# Design review: a nanobody against a streptococcal PF06279 family protein

The target is a PF06279 family protein from Streptococcus, possibly one domain of it. The binder is a nanobody. Residue numbers run sequentially along each chain as shown, so they may differ from standard antibody numbering.

Target sequence: MYQVIRMYGDLEPWWFLDDWKDDIVKVSSFENYYEALRYYKKEWLSLYKCYPQYDSRSRIMTAFWNQKDQRWCEECGDFLQQYDSIALLKNWRNIPKKWYRPGYSRRYDKTCTHPKRHKIRRKLQD

Starting binder sequence: QVQLQESGGGLVQAGGSLRLSCAASGSTFRKTISGWYRQAPGKQREFVAISYAGRTKHAGSVKGRFTISRDNAKNTVYLQMNSLEPEDTAVYYCNVNRRGVDYWGQGTQVTVSA

In silico complex, binder last:
């Protein structure tokens, strides 16, 4: 049984703190891995259109964020970055390592894109 | 750069308690994932506990016996170790993960005698 999990909170999806399920906002379950992966990719593209930054990890997990989306953390005395995340799990655990794929990320505004590096293009002035 | 200094290790009899401390300089624990790992002789370094923003995770082997806490004003992370067993004998390392980069202390030896 596979789960595609949507999460929102102050940590990326791969840390799995003891209370990590409190960050879950949606669960979709599948018997077939490829059906789960197809659904993950569909949801991934939807998030990609809504967020300028993301970090996609090899275990089929991605954190998306906007730098403006921050929450005051009274215990920290500072603001914490908020993440809208998606993860594919097998029986509520990481998928087998043999199914891992290369990770990739974008850490700057997509409106300042250059094809090779999604740089803050206006800032660099080439 | 982050510098980490562990203290509080030592020799203790089984069933005893120790409290480890880790003080940071050059950075703060406030916005970092921080905690403790250990390495027994001949074994790989293993996870013990981490904390972030008032939230925690403990390894199954220490849950209920060890408690991580932090004091942000003192920039210090603690590990309270109760009901110690000989299998807990290891070098304990403080760790900070800041923006995906791991920083490590020098380690403090904990030895639990039967």
């Amino acid at each position: 049984m596979y789960q595609v999990i949507r999460m929102y909170g102050d940590l990326e999806p791969w840390w799995f703190l003891d209370d990590w399920k409190d960050d879950i906002v949606k669960v979709s379950s599948f018997e077939n891995y490829y059906e789960a992966l197809r659904y993950y990719k569909k949801e991934w593209l939807s998030l990609y259109k809504c967020y300028p930054q993301y970090d996609s990890r090899s275990r089929i997990m991605t954190a998306f964020w906007n730098q403006k989306d921050q929450r005051w953390c009274e215990e920290c005395g500072d603001f914490l970055q908020q993440y809208d995340s998606i993860a594919l799990l097998k029986n509520w655990r990481n998928i087998p390592k043999k199914w891992y794929r290369p990770g990739y990320s974008r850490r700057y505004d997509k409106t300042c894109t250059h094809p090779k590096r999604h740089k803050i293009r206006r800032k660099l002035q080439d | 750069q982050v510098q980490l200094q562990e203290s509080g290790g030592g020799l203790v009899q089984a069933g005893g308690s120790l409290r480890l401390s880790c003080a940071a300089s050059g950075s703060t624990f406030r916005k970092t994932i921080s905690g403790w790992y250990r390495q027994a002789p001949g074994k790989q370094r293993e996870f013990v506990a981490i904390s972030y923003a008032g939230r925690t995770k403990h390894a199954g082997s220490v849950k209920g016996r060890f408690t991580i806490s932090r004091d942000n004003a003192k920039n210090t992370v603690y590990l309270q170790m109760n009901s110690l067993e000989p299998e807990d004998t290891a070098v304990y390392y403080c760790n900070v993960n800041r923006r995906g980069v791991d920083y490590w202390g020098q380690g403090t030896q904990v030895t639990v005698s039967a």

No binding was measured: the structures and the effects described here are all computed predictions.

## The site

The target presents a loop, D10 to D19, that mixes greasy and aromatic residues (L11, W15, F16, L17) with acids (D10, D18, D19). D23 sits on the helix beyond it. Alongside runs a second stretch, C73 to L80, which includes E75, C76 and D78.

In the starting model, the binder's CDR1 reaches the second stretch: R30 hydrogen-bonds to the backbone of C76, and K31 forms a salt bridge with D78. I33 packs on L11 and W15. CDR2 covers the loop, with Y52 at D10, L11 and L80, R55 between D19 and D23, and T56 paired backbone to backbone with D18. K57 lies on L17 and D18. From CDR3, N97 packs on W15.

Each candidate below is compared with the parent sequence, meaning the best design so far.

## Y52V

The first candidate replaces the binder's Y52 in CDR2. This tyrosine packs on D10, L11 and L80 and hydrogen-bonds to the backbone of D10.

Computed Y52V vs. the parent sequence: negative for binding. The parent stays. The model gives no trustworthy placement for V52. A likely reason is that valine is smaller and has no polar group to replace the tyrosine's hydrogen bond.

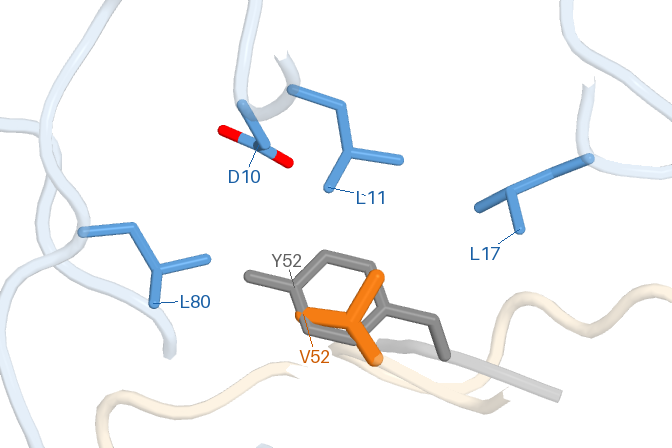
Close-up of Y52V, with the old side chain in gray, the new one in orange and target residues D10, L11, L17 and L80 in blue. These views use one predicted model apiece and draw its polar contacts as dashes; the description keeps to bonds found in a majority of the models.

## A53T/R55K

Two CDR2 changes come together. A53 makes only marginal contact with C73, E75, C76 and L80. R55 packs on L17 and D19 and forms salt bridges with D19 and D23.

If A53T/R55K is made, binding to the target is likely to be poorer. The parent stays. Neither new side chain is placed reliably, so the contacts don't explain the result. Lysine keeps the positive charge at 55, and the pair can't be separated here.

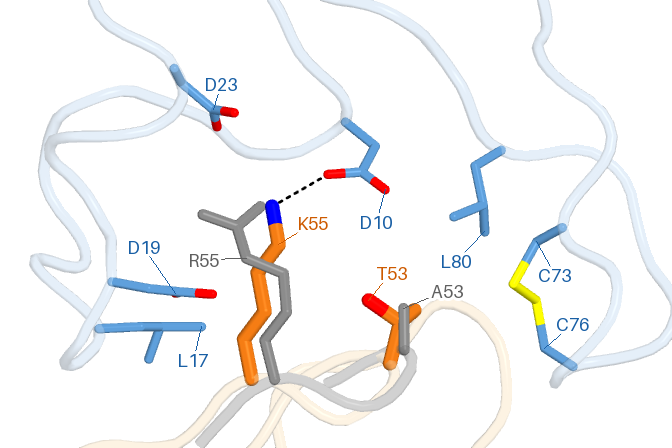
Close-up of R55K and A53T, with target residues D10, L17, D19, D23, C73, C76 and L80.

## R30E/R55A

This candidate changes both arginines: R30, bonded to the backbone of C76, and R55, bridging D19 and D23.

Predicted engagement of the target by the R30E/R55A variant wanes severely, and the parent stays. Neither replacement has a dependable position. The binder loses two positive charges and gains a negative one facing an acidic surface, which probably hurts, though the share of each change is unknown.

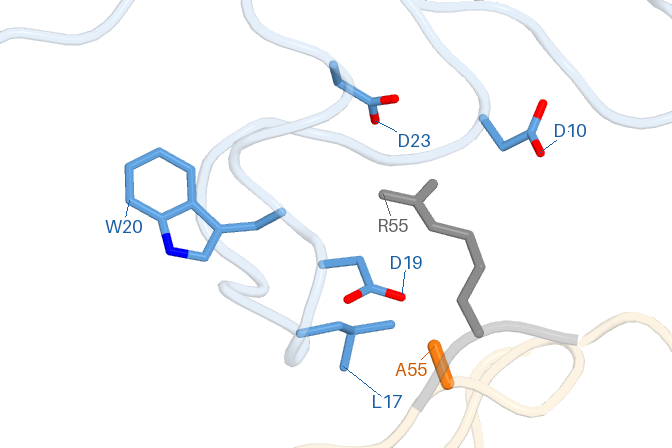
Close-up of R55A, with target residues D10, L17, D19, W20 and D23.

## R55L/T56S

R55 changes again, now with its neighbor T56, whose backbone pairs with that of D18.

Computed R55L/T56S vs. the parent sequence: strongly negative for binding. The parent stays. The model settles on no clear position for L55 or S56. Leucine can't form salt bridges with D19 and D23, a plausible cause, but T56S may contribute.

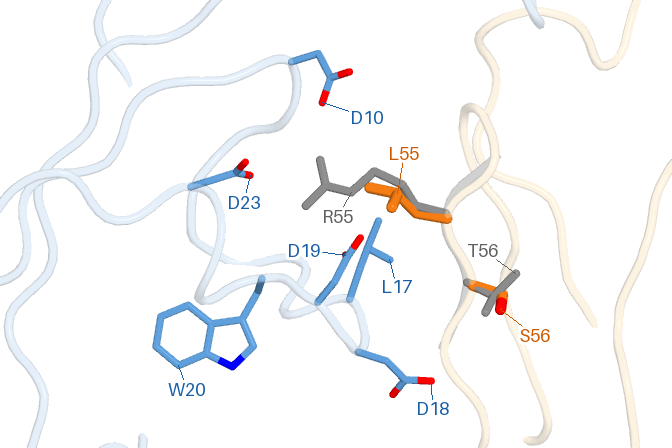
Close-up of R55L and T56S, the variant laid onto the earlier design's pose, with target residues D10, L17, D18, D19, W20 and D23.

## G100R

G100 sits in CDR3 and has no lasting contact with the target.

If G100R is made, binding to the target is likely to be better, so R100 is carried into the parent. The new arginine forms a salt bridge with D55 and packs on W65. It also lies near the target's own R57, a like charge. The gain probably reflects the contacts with D55 and W65 outweighing that repulsion.

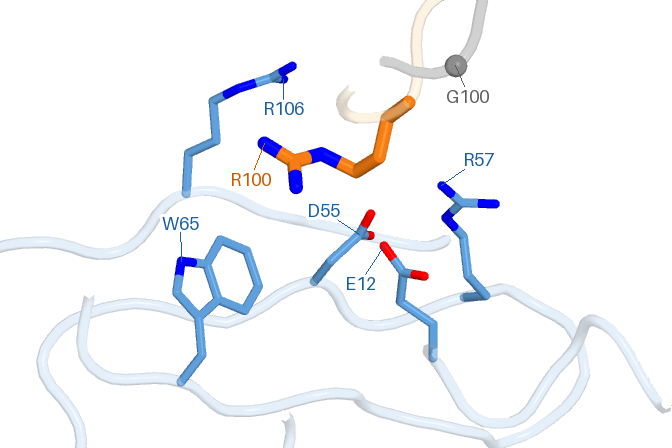
Close-up of G100R, with target residues E12, D55, R57, W65 and R106.

## R55L

Here R55L is made alone, in the parent that now carries R100. R55 still packs on L17 and D19 and bridges D19 and D23.

Predicted engagement of the target by the R55L variant wanes severely; the parent stays. L55 has no reliable placement. With no second change to share the blame, the loss belongs to R55L itself, and the likely reason is the missing positive charge beside two acids.

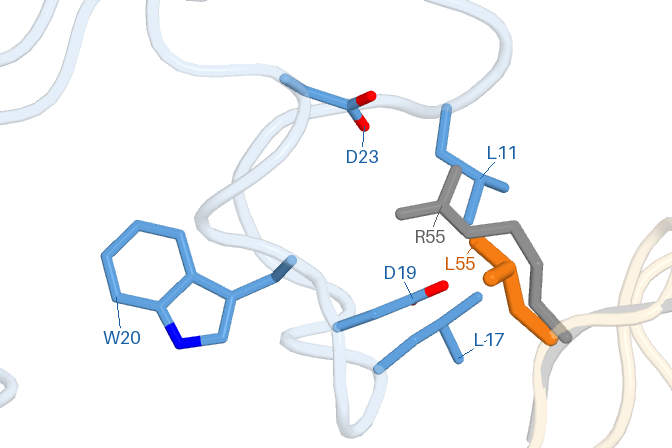
Close-up of R55L, the variant laid onto the earlier design's pose, with target residues L11, L17, D19, W20 and D23.

## Y52R

Y52 returns, still packing on D10, L11 and L80 and bonded to the backbone of D10. The change swaps its ring for a long, charged chain.

Computed Y52R vs. the parent sequence: flat for binding. The change is not carried forward. R52 keeps the hydrogen bond to D10's backbone and the packing on L11. Nearby, R55 gains a salt bridge with D10 and packing on L11 but gives up L17, and K63 loses a salt bridge with D18. These gains and losses may roughly cancel.

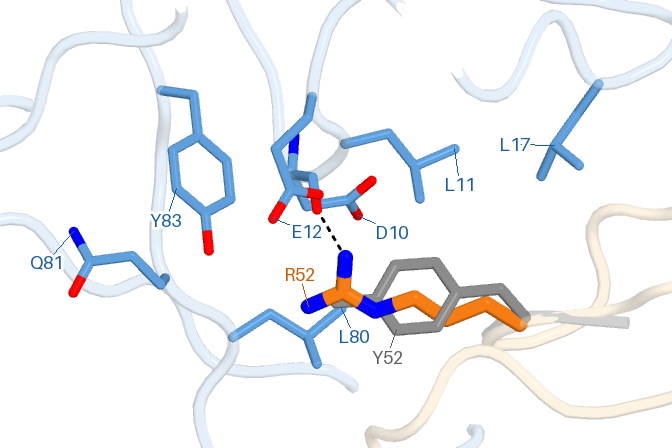
Close-up of Y52R, with target residues D10, L11, E12, L17, L80, Q81 and Y83.

## R100A

This candidate trims R100, which bridges D55, packs on W65 and sits near the target's R57.

If R100A is made, binding to the target is likely to be poorer. R100 stays in the parent. A100 only grazes the target's R57, while the binder's H58 gains a backbone hydrogen bond to D18. That doesn't appear to make up for losing the arginine's charge and reach.

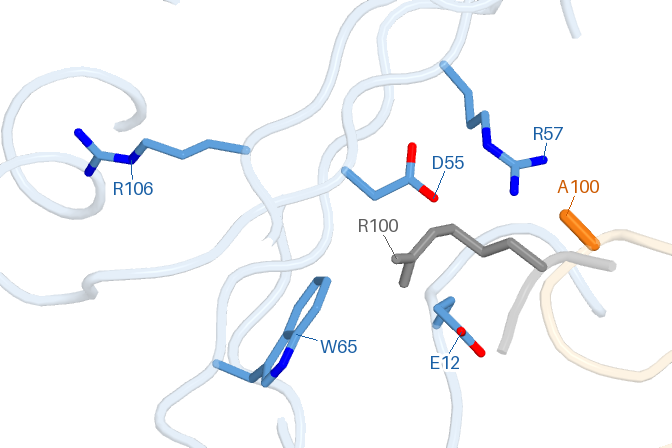
Close-up of R100A, with target residues E12, D55, R57, W65 and R106.

## R30L/R55V

Both arginines change once more. R30 packs on C76 and bonds to its backbone; R55 holds D19 and D23.

Predicted engagement of the target by the R30L/R55V variant wanes severely, so the parent stays. Neither new side chain is confidently placed. An uncharged residue at 55 again coincides with a large loss, but R30L can't be judged from this pair.

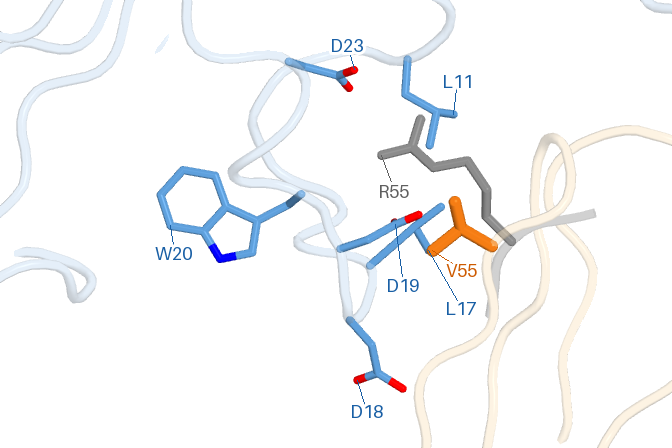
Close-up of R55V, the variant laid onto the earlier design's pose, with target residues L11, L17, D18, D19, W20 and D23.

## I33Y

I33, in CDR1, packs on L11 and W15. The change puts a larger, aromatic side chain there.

Computed I33Y vs. the parent sequence: strongly negative for binding. The parent stays. Y33 has no believable position in the model. The simplest inference is that tyrosine is too bulky for this spot.

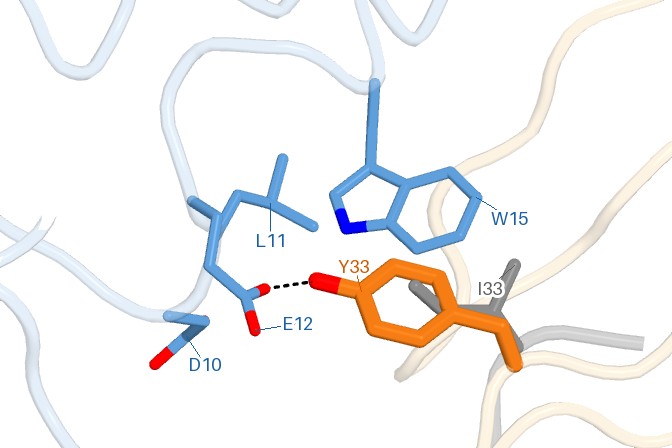
Close-up of I33Y, with target residues D10, L11, E12 and W15.

## A53L

A53 touches C73, E75, C76 and L80 only lightly. This time it changes alone.

If A53L is made, binding to the target is likely to be better, and L53 joins the parent. L53 packs on C76, probably because its larger greasy side chain fills space that alanine leaves open. Contacts shift elsewhere too: Y52 now bonds to D10 rather than to its backbone and trades L80 for L17, R100 gains a hydrogen bond to Y83, and K63 loses D18.

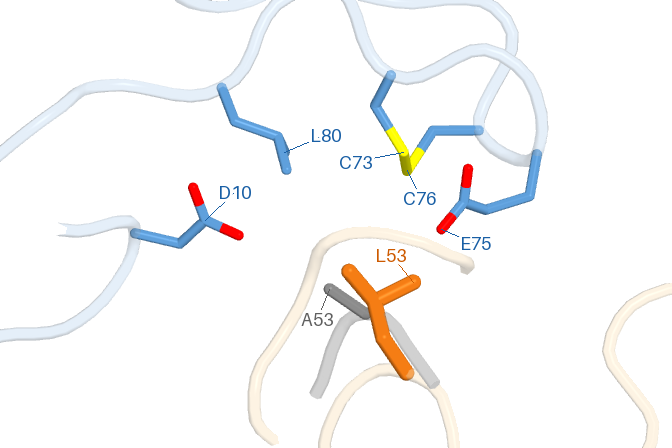
Close-up of A53L, with target residues D10, C73, E75, C76 and L80.

## K57R

The binder's K57, at the end of CDR2, packs on F16 and L17.

Predicted engagement of the target by the K57R variant intensifies, and R57 enters the parent. It keeps the packing on F16 and L17 and adds a hydrogen bond to the backbone of W15. That extra bond is the likely source of the gain.

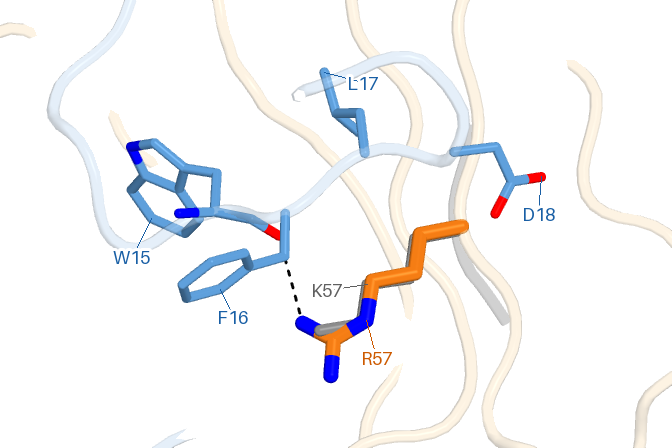
Close-up of K57R, with target residues W15, F16, L17 and D18.

## R30S/L53Y

In the parent, R30 and L53 both pack on C76. This candidate changes both.

Computed R30S/L53Y vs. the parent sequence: strongly negative for binding. The parent stays. S30 barely meets D78, while Y53 packs on C76 and L80. R100 adds a salt bridge with E12, but K31 loses L80 and Y52 loses its packing on D10 and L17. Serine's short side chain may be part of the problem; the two changes remain entangled.

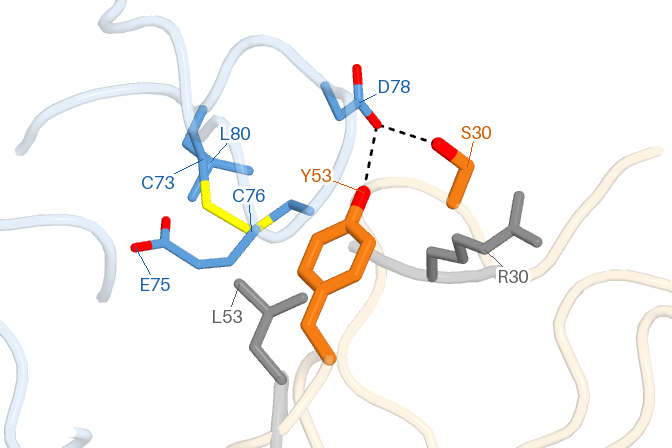
Close-up of L53Y and R30S, with target residues C73, E75, C76, D78 and L80.

## L53I/R57T

L53 packs on C76. The binder's R57 bonds to the backbone of W15 and packs on F16 and L17.

If L53I/R57T is made, binding to the target is likely to be poorer. Both parent residues stay. I53 moves to E75 and L80. T57 keeps L17 and gains a hydrogen bond to D18, but loses F16 and the bond to W15. R30 regains its bond to C76's backbone. The shorter side chain at 57 may explain the loss, though L53I could share in it.

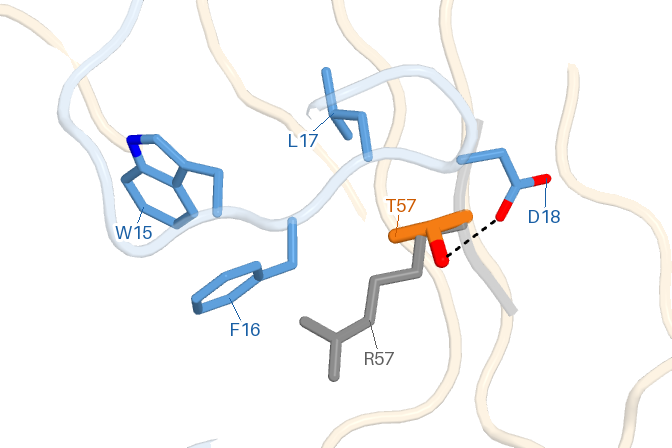
Close-up of R57T, with target residues W15, F16, L17 and D18.

## Y52G

Y52 now packs on D10, L11 and L17 and hydrogen-bonds to D10. Glycine removes the side chain altogether.

Predicted engagement of the target by the Y52G variant wanes severely; the parent stays. The model finds no firm placement around G52. With no side chain, the packing and the bond to D10 can't be made, which probably accounts for the loss.

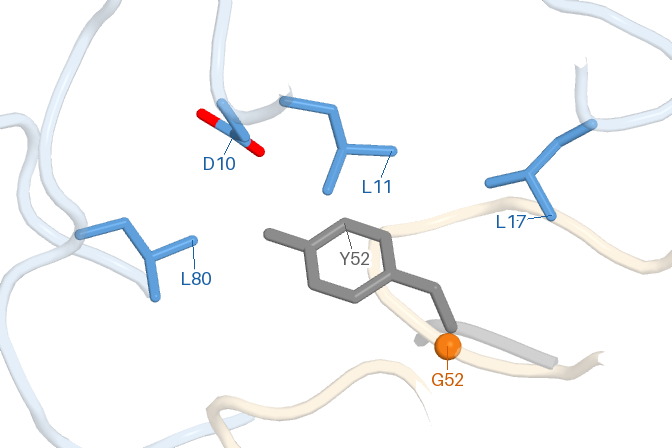
Close-up of Y52G, the variant laid onto the earlier design's pose, with target residues D10, L11, L17 and L80.

## I33V/Y52F

I33 packs on L11 and W15, and Y52 on D10, L11 and L17. The candidate trims one and removes the other's hydroxyl.

Computed I33V/Y52F vs. the parent sequence: positive for binding. Both changes are carried forward. V33 keeps W15, and F52 keeps D10 and L11 without the hydrogen bond. R100 gains a salt bridge with E12. The ring at 52 seems to matter more than its hydroxyl, but the pair can't be split.

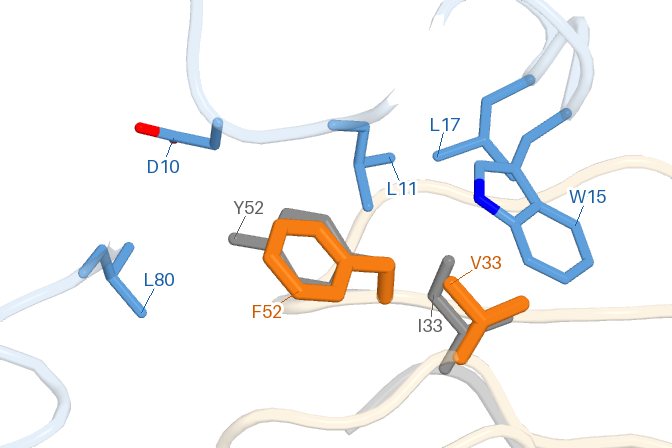
Close-up of Y52F and I33V, with target residues D10, L11, W15, L17 and L80.

## F52L/N97I

F52 packs on D10 and L11, and CDR3's N97 packs on W15.

If F52L/N97I is made, binding to the target is likely to be much poorer. The parent stays. Neither new residue is placed with confidence. Losing the aromatic ring at 52 may matter, but N97I could be just as responsible.

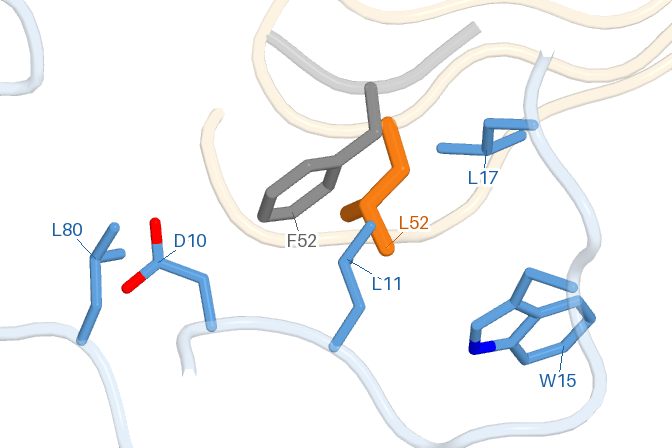
Close-up of F52L, with target residues D10, L11, W15, L17 and L80.

## R30I/G54K

R30 packs on C76 and bonds to its backbone. G54, in CDR2, has no stable contact with the target.

Predicted engagement of the target by the R30I/G54K variant intensifies, so I30 and K54 join the parent. I30 still packs on C76 but gives up the hydrogen bond. K54 packs on E75, where its opposite charge plausibly helps. The share of each change is unresolved.

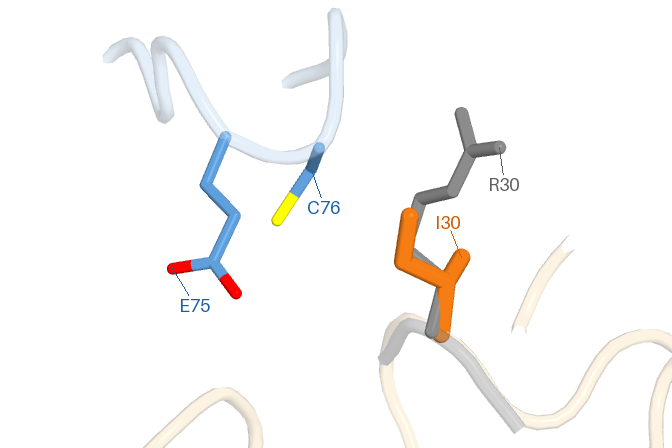
Close-up of R30I, with target residues E75 and C76.

## K31P/V33S

K31 bridges D78, bonds to the backbone of F79 and packs on D78 and L80. V33 packs on W15.

Computed K31P/V33S vs. the parent sequence: strongly negative for binding. The parent stays. P31 and S33 hold no stable contact, and the whole pose shifts: I50 loses L17, F52 loses L80 and L53 loses E75. T56 gains a hydrogen bond to D18 and R99 a salt bridge with D78. Proline has no charge to offer D78, and serine is less greasy than valine; either could contribute.

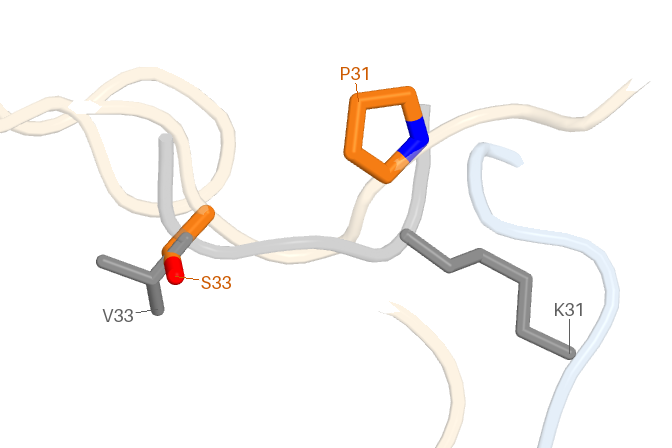
Close-up of K31P and V33S, the old binder laid onto the new pose, with no target residue close enough to be drawn.

## The best design

The best design is the parent that emerges from R30I/G54K. It carries R30I, I33V, Y52F, A53L, G54K, K57R and G100R, and is predicted to bind far better than the starting sequence.

Final binder sequence: QVQLQESGGGLVQAGGSLRLSCAASGSTFIKTVSGWYRQAPGKQREFVAISFLKRTRHAGSVKGRFTISRDNAKNTVYLQMNSLEPEDTAVYYCNVNRRRVDYWGQGTQVTVSA

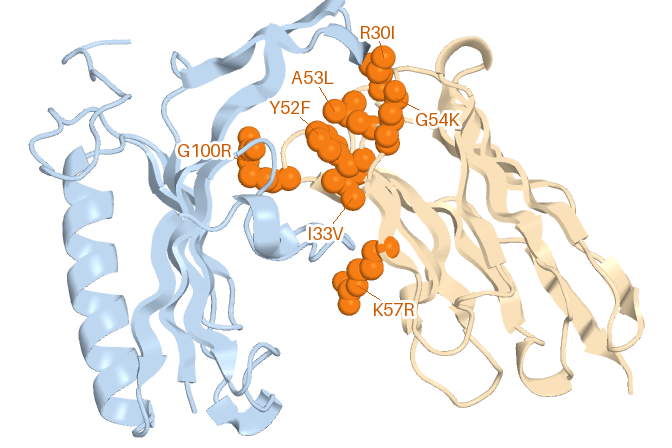
The whole final complex, target in pale blue and binder in pale orange, with side chains that differ from the start as orange spheres.

## What this target wants from a binder

The predictions favor a positive charge at 55, beside D19 and D23. Leucine alone is costly there, and alanine and valine appear only in candidates that fare far worse. Lysine, tested only with A53T, is no proven substitute.

At 52, over D10 and L11, they favor an aromatic ring. Phenylalanine does well alongside I33V, and arginine holds level with tyrosine. Valine and glycine lose ground; leucine is clouded by N97I.

Position 33, against W15, suits a modest greasy residue. Tyrosine is strongly disfavored, and serine looks poor alongside K31P. Position 53 gains from leucine near C76, while threonine, tyrosine and isoleucine show no benefit in their pairs.

Arginine is favored at 57, for W15's backbone and F16, and at 100, for the acids D55 and E12 and the ring of W65. Trimming R100 to alanine is unfavorable.

Along the second stretch, keeping K31 for D78 is sensible, though its loss was tested only with V33S. Isoleucine at 30 and lysine at 54 are favored as a pair, near C76 and E75. The main things to avoid are losing the charge at 55, shrinking the side chain at 52 and crowding position 33.